Target, the CRISPR-associated exonuclease Cas4 from the TACK group: MKRRSTSSEEEPGYITVVDVRDYAYCPNIVYFTKVLHIKERVTEAMEYGKEQHEKPSLAPIMPRLKPAKIMEAVELRSNKLKLVGKVDYVILTRHGEYIPVEVKWSDPEVRGGPKRHHKIQLAAYALLLEEHFKTTVKRALIYYSRAHRLIELPLSNADKREAKEILGKVQKIVESETFPKARRKGNCNTCGYRSFCQEGFMESSLYK

Starting design, a 72-residue minibinder: MEEILKLLEKLVKMPESEQKGFQKYLKAKLEEFKKESPKSKPIGHIVLSAMNLTSDAEFFLFVFEKLVKQFG

Predicted starting complex, target first:
């Protein structure tokens, strides 16, 4: 494997917003991706059978938001939090409000709300935006492009505290290199890491 | 564990034309290794899972060494 220099993603102790999202989905994924590097080293297999990933335009909804500015692919980092992320869009309203926006090729929850791990992802972006722009981020947008659903979600101080708490837990997994032995209820059958997890770690008596 | 480590190190150095046959042999050895102890089962399972998804021999060695450090 050829070694290539990348900017801030390789600094020791830095966690990405994607790692925070993945933890919110299942802590075990963080072990597979950040300790074992499965995603980076097994991308060929992970790409087979993938759906078309054309990023849809937000243009149909932009008139309702009346933005003063739209920023795309905004890279943010916090040395205080040791957190880095790249948000799909940031909207600046005419009233000076910064709103993070993510586009996902997936569906919302059955009841129409955002998936929890996506909400946590947006809360982590809010932390970065608040530090960078010295503002308060009160809401976010998520566009579920497969379902054609745009959802506005309020981001409370509790949501932001939860994102910080998850960030700390991710840091502990990476630093300790210890399998967190999480038992996610529900749809392990749809998890891309299921084969690594259900037969290996979940059956071991060493992990309670 | 030492046997599997030596086999993985050999695979990494092996010409690509010989790797497919050797990986079949190594998979069989890993299946036996999984049965040696409760600690070896997750190690062998994860390495086998990686071998079923990619041909990156350096990755198999990396994963094995990382897991042995955790469980060994």
């Amino acid at each position: 494997m050829k070694r290539r220099s990348t900017s801030s993603e390789e600094e020791p102790g830095y966690i990405t917003v994607v790692d925070v999202r993945d933890y919110a989905y299942c802590p075990n994924i963080v072990y597979f991706t950040k300790v074992l590097h499965i995603k980076e080293r097994v991308t060929e297999a992970m790409e087979y059978g993938k759906e078309q990933h054309e990023k849809p335009s937000l243009a149909p909804i932009m008139p309702r938001l009346k933005p003063a500015k739209i920023m795309e692919a905004v890279e943010l980092r916090s040395n205080k939090l040791k957190l880095v992320g790249k948000v799909d869009y940031v909207i600046l309203t005419r009233h000076g409000e910064y709103i993070p926006v993510e586009v996902k090729w997936s569906d919302p929850e059955v009841r129409g709300g955002p998936k929890r791990h996506h909400k946590i992802q947006l809360a982590a972006y809010a932390l970065l935006l608040e530090e960078h722009f010295k503002t308060t981020v009160k809401r976010a947008l998520i566009y579920y492009s497969r379902a054609h659903r745009l959802i506005e979600l309020p981001l409370s101080n509790a949501d932001k505290r939860e994102a910080k708490e998850i960030l700390g837990k991710v840091q502990k997994i990476v630093e300790s290199e210890t399998f967190p032995k999480a038992r996610r209820k529900g749809n392990c059958n749809t998890c891309g890491y299921r084969s690594f997890c259900q037969e290996g770690f979940m059956e071991s008596s060493l992990y309670k | 564990m030492e046997e599997i480590l030596k086999l993985l190190e050999k695979l990494v150095k092996m010409p690509e034309s010989e790797q497919k046959g050797f990986q079949k042999y190594l998979k069989a050895k890993l299946e036996e290794f999984k049965k040696e102890s409760p600690k070896s089962k997750p190690i062998g399972h994860i390495v086998l899972s990686a071998m079923n998804l990619t041909s990156d021999a350096e990755f198999f060695l990396f994963v094995f060494e990382k897991l042995v450090k955790q469980f060994g």

The site on the target combines hydrophobic helical residues, notably Leu36, Phe196 and Phe201, with loop residues that include His37, Ile38, Arg41 and Glu177. The binder meets it mainly with helices 3 and 4. All structures and outcomes here are computed, and none has been checked by experiment. Each variant is compared with the baseline, the best design up to that point, and every edit is to the binder.

The first variant combines Pro42Ile, Glu58Asp, Lys66Met and Gln70Val. Pro42 rests on target Gly200 and Ser204, Lys66 lies against target Leu36 and forms a salt bridge with Glu177, and the other two only graze the target. Predicted affinity is far lower, and no reliable pose emerges. Methionine cannot keep the salt bridge, a plausible cost, but the four edits cannot be separated.

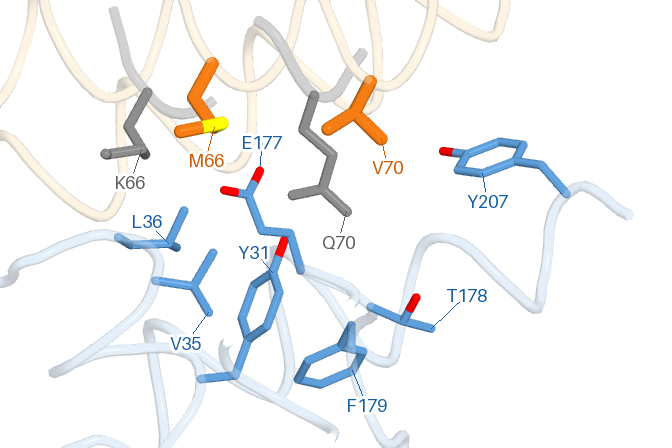
Lys66Met and Gln70Val near target Leu36 and Glu177, with old side chains gray, new ones orange and target residues blue. The close-ups each come from a single predicted structure, whose polar contacts are dashed; the text follows the consensus of the predictions, so the two can differ.

Phe71Val replaces a ring at the end of helix 4 that sits against target Phe201 and Leu206. Predicted binding is reduced, and the binder's placement becomes uncertain. Valine is probably too short to cover this hydrophobic patch.

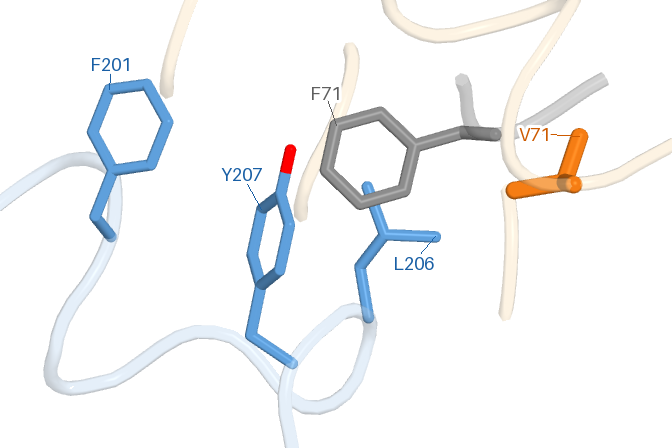
Phe71Val beside target Phe201, Leu206 and Tyr207.

Val63Leu lengthens a helix 4 side chain that only just reaches target Leu36. Predicted affinity increases, and this becomes the baseline. Leu63 now packs against Leu36, suggesting that the extra carbon closes a gap. Leucine also generally suits a helix better than valine.

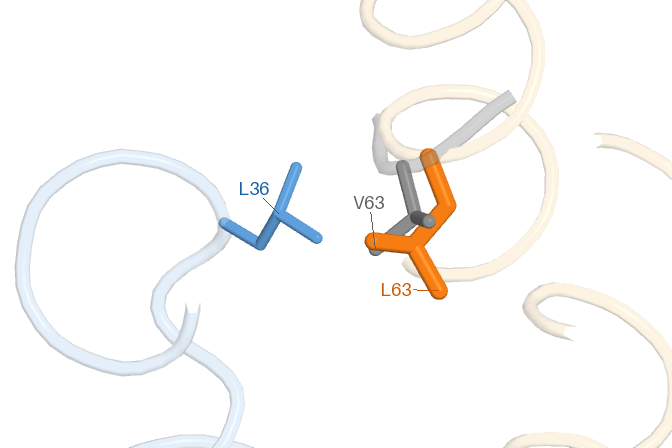
Val63Leu beside target Leu36.

Ala50His changes a small helix 3 residue in slight contact with target Phe196. The edit is predicted to destabilize the complex severely, leaving no dependable pose. There may be no room here for a bulky polar ring.

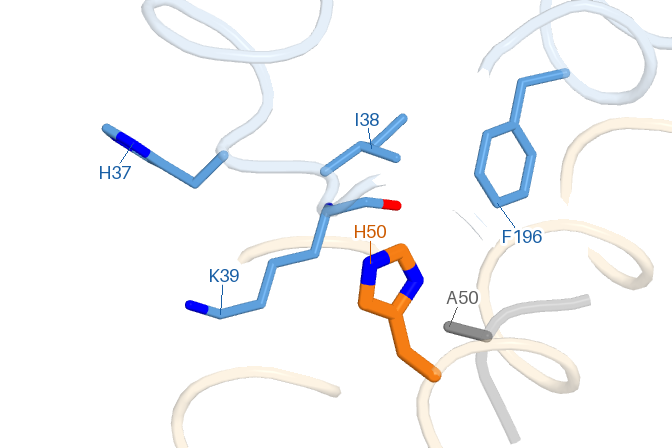
Ala50His near target His37, Ile38, Lys39 and Phe196.

Leu67Asp alters another helix 4 residue that lies against target Leu36. Predicted affinity falls sharply, and the binder finds no clear placement. The likely cost is losing leucine's fit while putting a charge against a nonpolar surface.

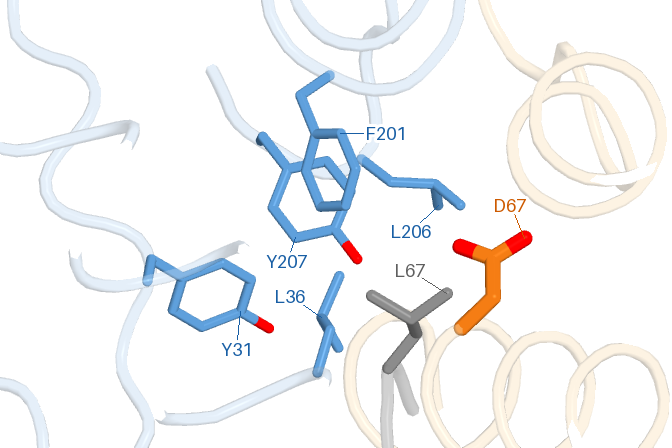
Leu67Asp near target Leu36 and Phe201.

Ile46Val, Asp56Gly, Phe62Tyr and Leu67Ile come together. Ile46 contacts target Phe196 and Phe201, Asp56 pairs with target Arg41, Phe62 covers target Leu36 and His37, and Leu67 also meets Leu36. Predicted binding is greatly reduced, with no trustworthy pose. Three packing residues change and a salt bridge becomes impossible, so the cause is ambiguous.

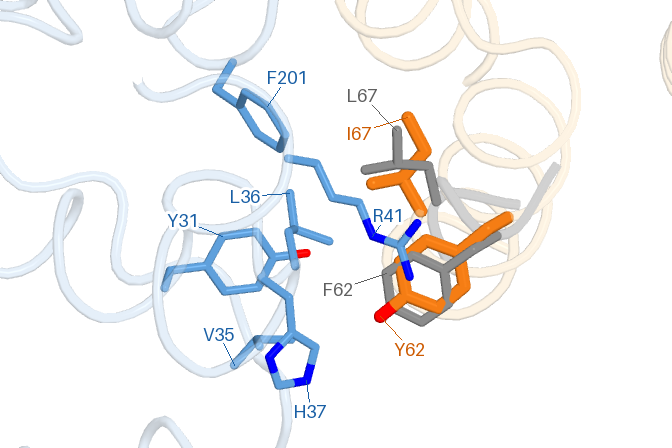
Phe62Tyr and Leu67Ile around target Leu36, His37 and Phe201.

The next variant carries Pro42Ile, Ser49Gln, Phe59Gln and Gln70Leu. In the baseline, Pro42 touches target Gly200, Ser49 touches target Phe196, Phe59 spreads over target His37, Ile38, Arg41 and Val42, and Gln70 makes only glancing contacts. Predicted affinity is higher, and all four edits are carried forward. Ile42 meets target Ser204, Gln49 reaches both Ser195 and Phe196, and Gln59 hydrogen-bonds to the backbone of His37, while Leu70 remains peripheral. The gain comes despite the loss of salt bridges from binder Lys41 to target Glu203 and from binder Asp56 to target Arg41. The new contacts may outweigh them, though no single edit can be credited.

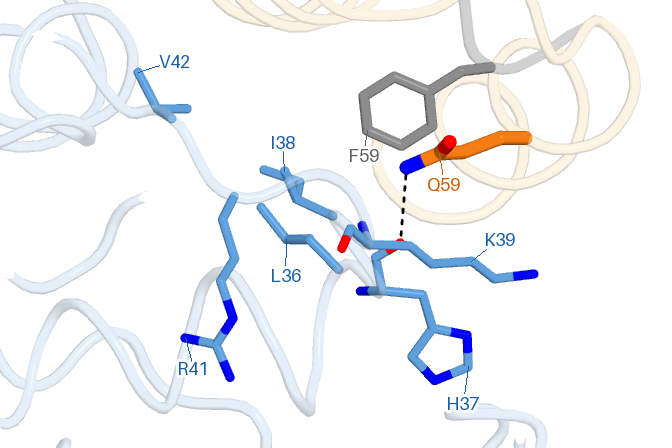
Phe59Gln beside target His37, Ile38, Arg41 and Val42.

Leu53Gln changes a helix 3 residue lying against target Val42 and Phe196. It is predicted to stabilize the complex and joins the baseline. Gln53 keeps the Phe196 contact and adds a hydrogen bond to target Ser195, while binder Leu70 settles against target Glu177. Glutamine seems to suit this boundary, with methylenes for the ring and an amide for the serine.

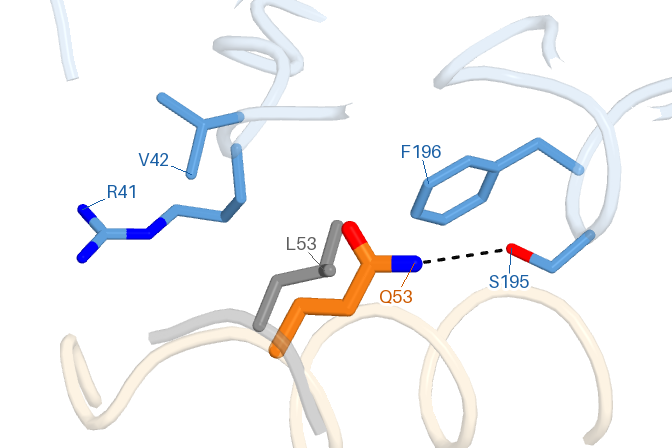
Leu53Gln near target Val42, Ser195 and Phe196.

Phe60Ser edits a helix 4 residue with no consistent target contact. Predicted affinity decreases. Ser60 makes no steady contact either, but binder Gln53 loses its hydrogen bond to target Ser195. The effect is presumably indirect, perhaps because the ring supports the binder's own fold.

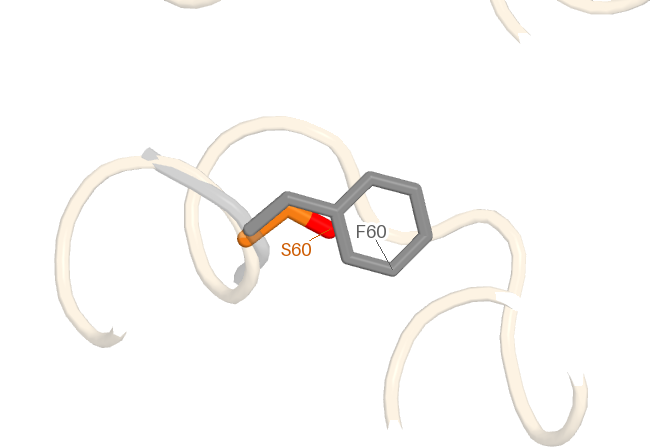
Phe60Ser, with no target residue close enough to be drawn.

Gln59His replaces a residue that, in the current baseline, only brushes target His37, Ile38 and Lys39. Predicted binding is essentially unchanged, so Gln59 stays. His59 hydrogen-bonds to the backbone of target Leu36 and His37 and packs against His37 and Ile38, but the bond from binder Gln53 to target Ser195 disappears. The gains and the loss may cancel.

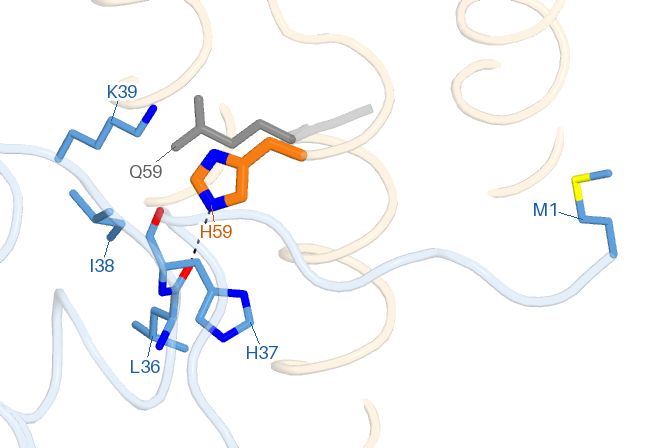
Gln59His beside target Leu36, His37, Ile38 and Lys39.

Another variant joins Ile42Val, His45Phe, Gln49Ala and Glu58Gln. Ile42 rests on target Gly200 and Ser204, His45 hydrogen-bonds to the backbone of target Ser195 and Glu199, Gln49 touches Ser195 and Phe196, and Glu58 has no lasting contact. Together they are predicted to be very harmful. Val42 keeps only Ser204 and Ala49 only Phe196, while Phe45 touches Ser195 and Glu199 but cannot hydrogen-bond to them. Binder Gln53 also loses its hydrogen bond, and a new salt bridge from binder Asp56 to target Lys39 does not compensate. The weakened grip of helix 3 as a whole is the likely cause.

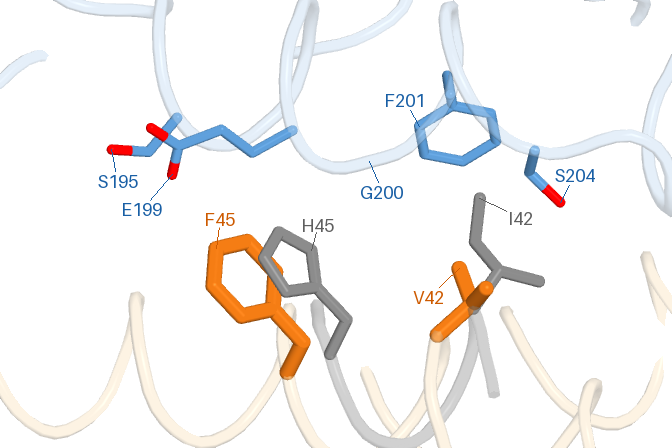
His45Phe and Ile42Val near target Ser195, Glu199, Gly200 and Ser204.

Lys39Gln, Phe62Leu, Lys66His and Phe71Trp follow as a set. Binder Lys39 has no regular contact, but Phe62 covers target Leu36 and His37, Lys66 pairs with target Glu177, and Phe71 lies against target Phe201 and Tyr207. Predicted affinity is much lower, and the pose is unresolved. Resizing either ring or weakening the charge pair could be responsible.

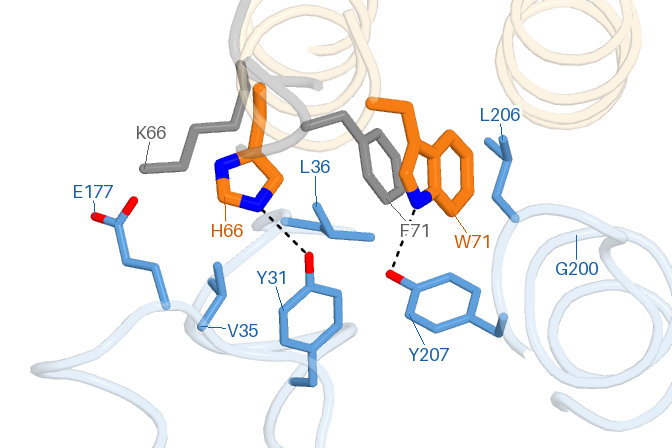
Phe71Trp and Lys66His near target Leu36, Glu177 and Tyr207.

Leu63Trp enlarges the side chain that now contacts target Leu36 and Ile38. Predicted binding is strongly reduced, with no convincing pose. Taken with the valine result, this suggests a space that leucine fills and tryptophan overfills.

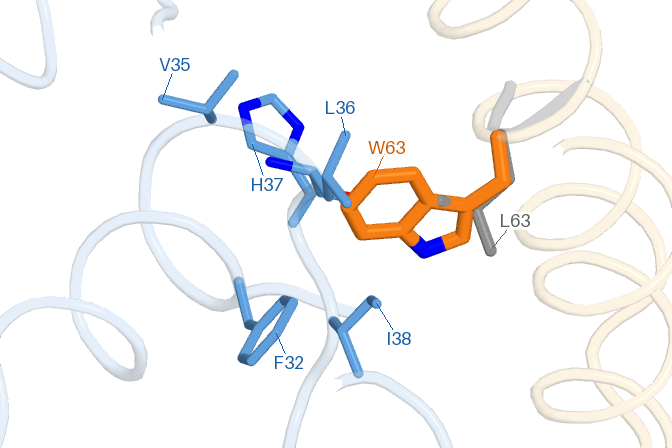
Leu63Trp laid onto the baseline's pose, near target Leu36 and Ile38.

Phe62Gln swaps the ring covering target Leu36 and His37 for an amide. Predicted affinity drops steeply, and the binder cannot be placed with confidence. A flexible polar side chain probably cannot replace that broad nonpolar face.

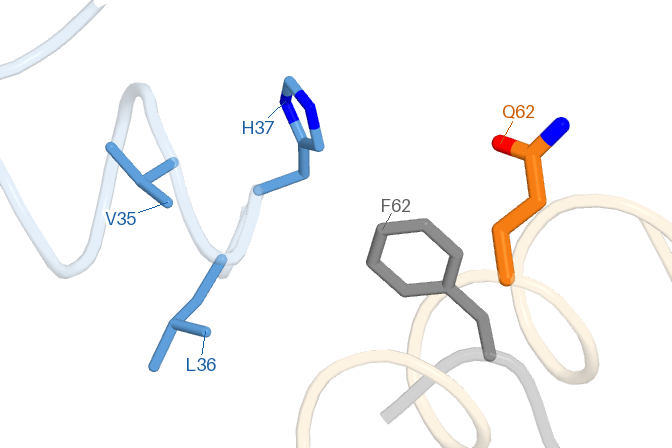
Phe62Gln beside target Val35, Leu36 and His37.

Leu67Ile, now on its own, rearranges the branching of a side chain set against target Leu36. It is predicted to destabilize the complex greatly. Ile67 hardly reaches Leu36, and binder Ile42 loses contact with target Gly200. With both aspartate and isoleucine disfavored, this position appears to need leucine's shape as well as its hydrophobicity.

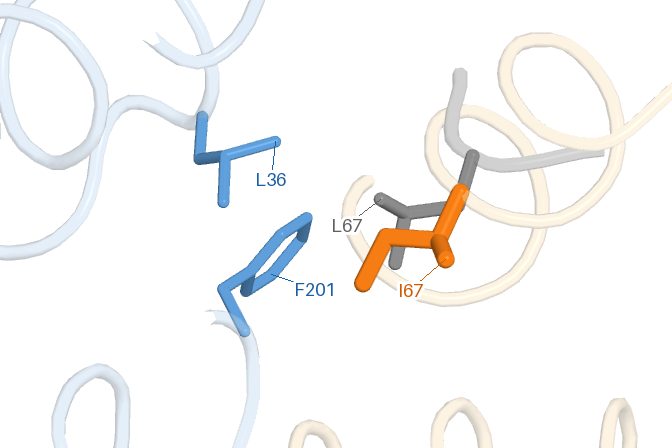
Leu67Ile near target Leu36 and Phe201.

His45Phe, Ile46Leu, Gln59Met and Leu70Ser are made together. His45 bonds to the backbone of target Ser195 and Glu199, Ile46 contacts target Phe196 and Phe201, Gln59 skims the target's His37 loop, and Leu70 touches target Glu177. Predicted affinity is far lower, and no firm pose results. Losing the histidine's hydrogen bonds is a candidate cause, although His45Phe never appears alone.

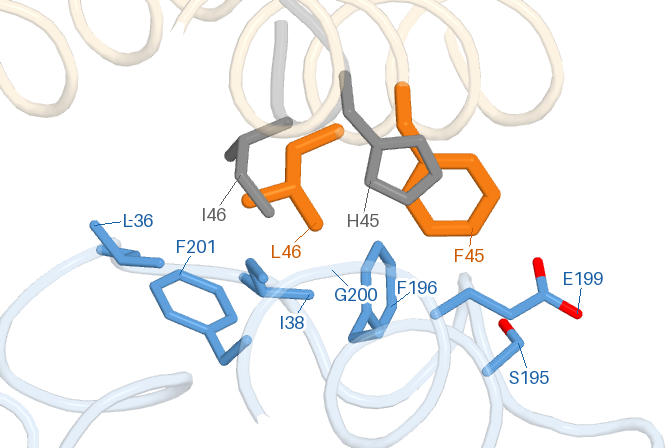
His45Phe and Ile46Leu near target Ser195, Phe196, Glu199 and Phe201.

Lys39Asn, Ile42Val, Asp56Leu and Leu63Arg form a further variant. Binder Lys39 and Asp56 have no stable contacts, whereas Ile42 meets target Gly200 and Ser204, and Leu63 meets target Leu36 and Ile38. Predicted binding is heavily reduced, and the pose is again uncertain. A long, charged arginine in the snug hydrophobic space at position 63 is a likely contributor, though it is not isolated.

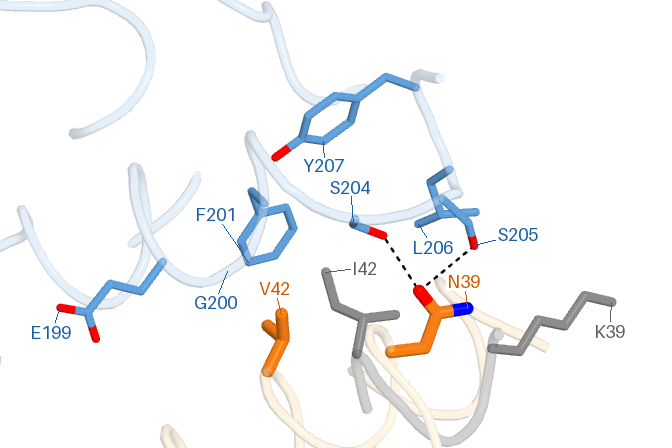
Ile42Val and Lys39Asn near target Gly200 and Ser204.

The best design overall carries Pro42Ile, Ser49Gln, Leu53Gln, Phe59Gln, Val63Leu and Gln70Leu. Its predicted affinity is far higher than that of the starting design, and its interface is modelled with confidence.

Final design: MEEILKLLEKLVKMPESEQKGFQKYLKAKLEEFKKESPKSKIIGHIVLQAMNQTSDAEQFLFLFEKLVKLFG

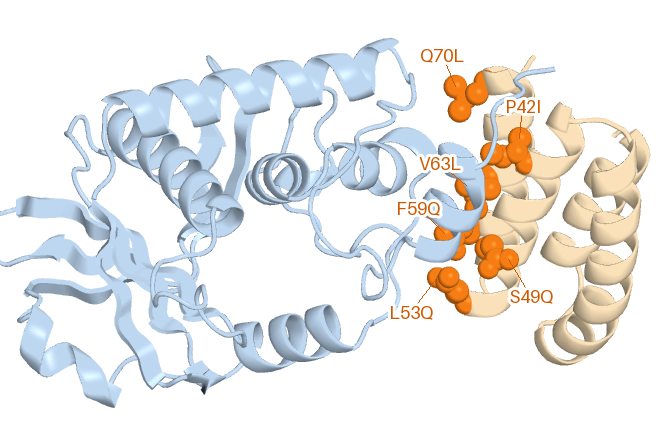
The whole final complex, with the target pale blue, the binder pale orange and side chains that differ from the start as orange spheres.

For this target, the predictions favor closely fitted hydrophobic side chains on helix 4: Phe62, Leu63 and Leu67 around target Leu36, and Phe71 against target Phe201 and Tyr207. On helix 3 they favor a small residue at 50 and a glutamine at 53, which can both lie against target Phe196 and hydrogen-bond to Ser195. Position 59 accepts glutamine or histidine about equally.

Other contacts in the favored design rest only on combined edits and are less certain. These are Ile42 on target Gly200 and Ser204, His45 bonding to the target backbone, Ile46 on target Phe196 and Phe201, Gln49 on target Ser195 and Phe196, and Lys66 and Leu70 at target Glu177. The starting salt bridges from binder Lys41 and Asp56 appear dispensable.

The predictions argue against bulky rings at binder positions 50 and 63, polar replacements at 62 and 67, and a short side chain at 71. They also disfavor isoleucine in place of Leu67 and serine in place of Phe60, even though Phe60 makes no steady contact with the target.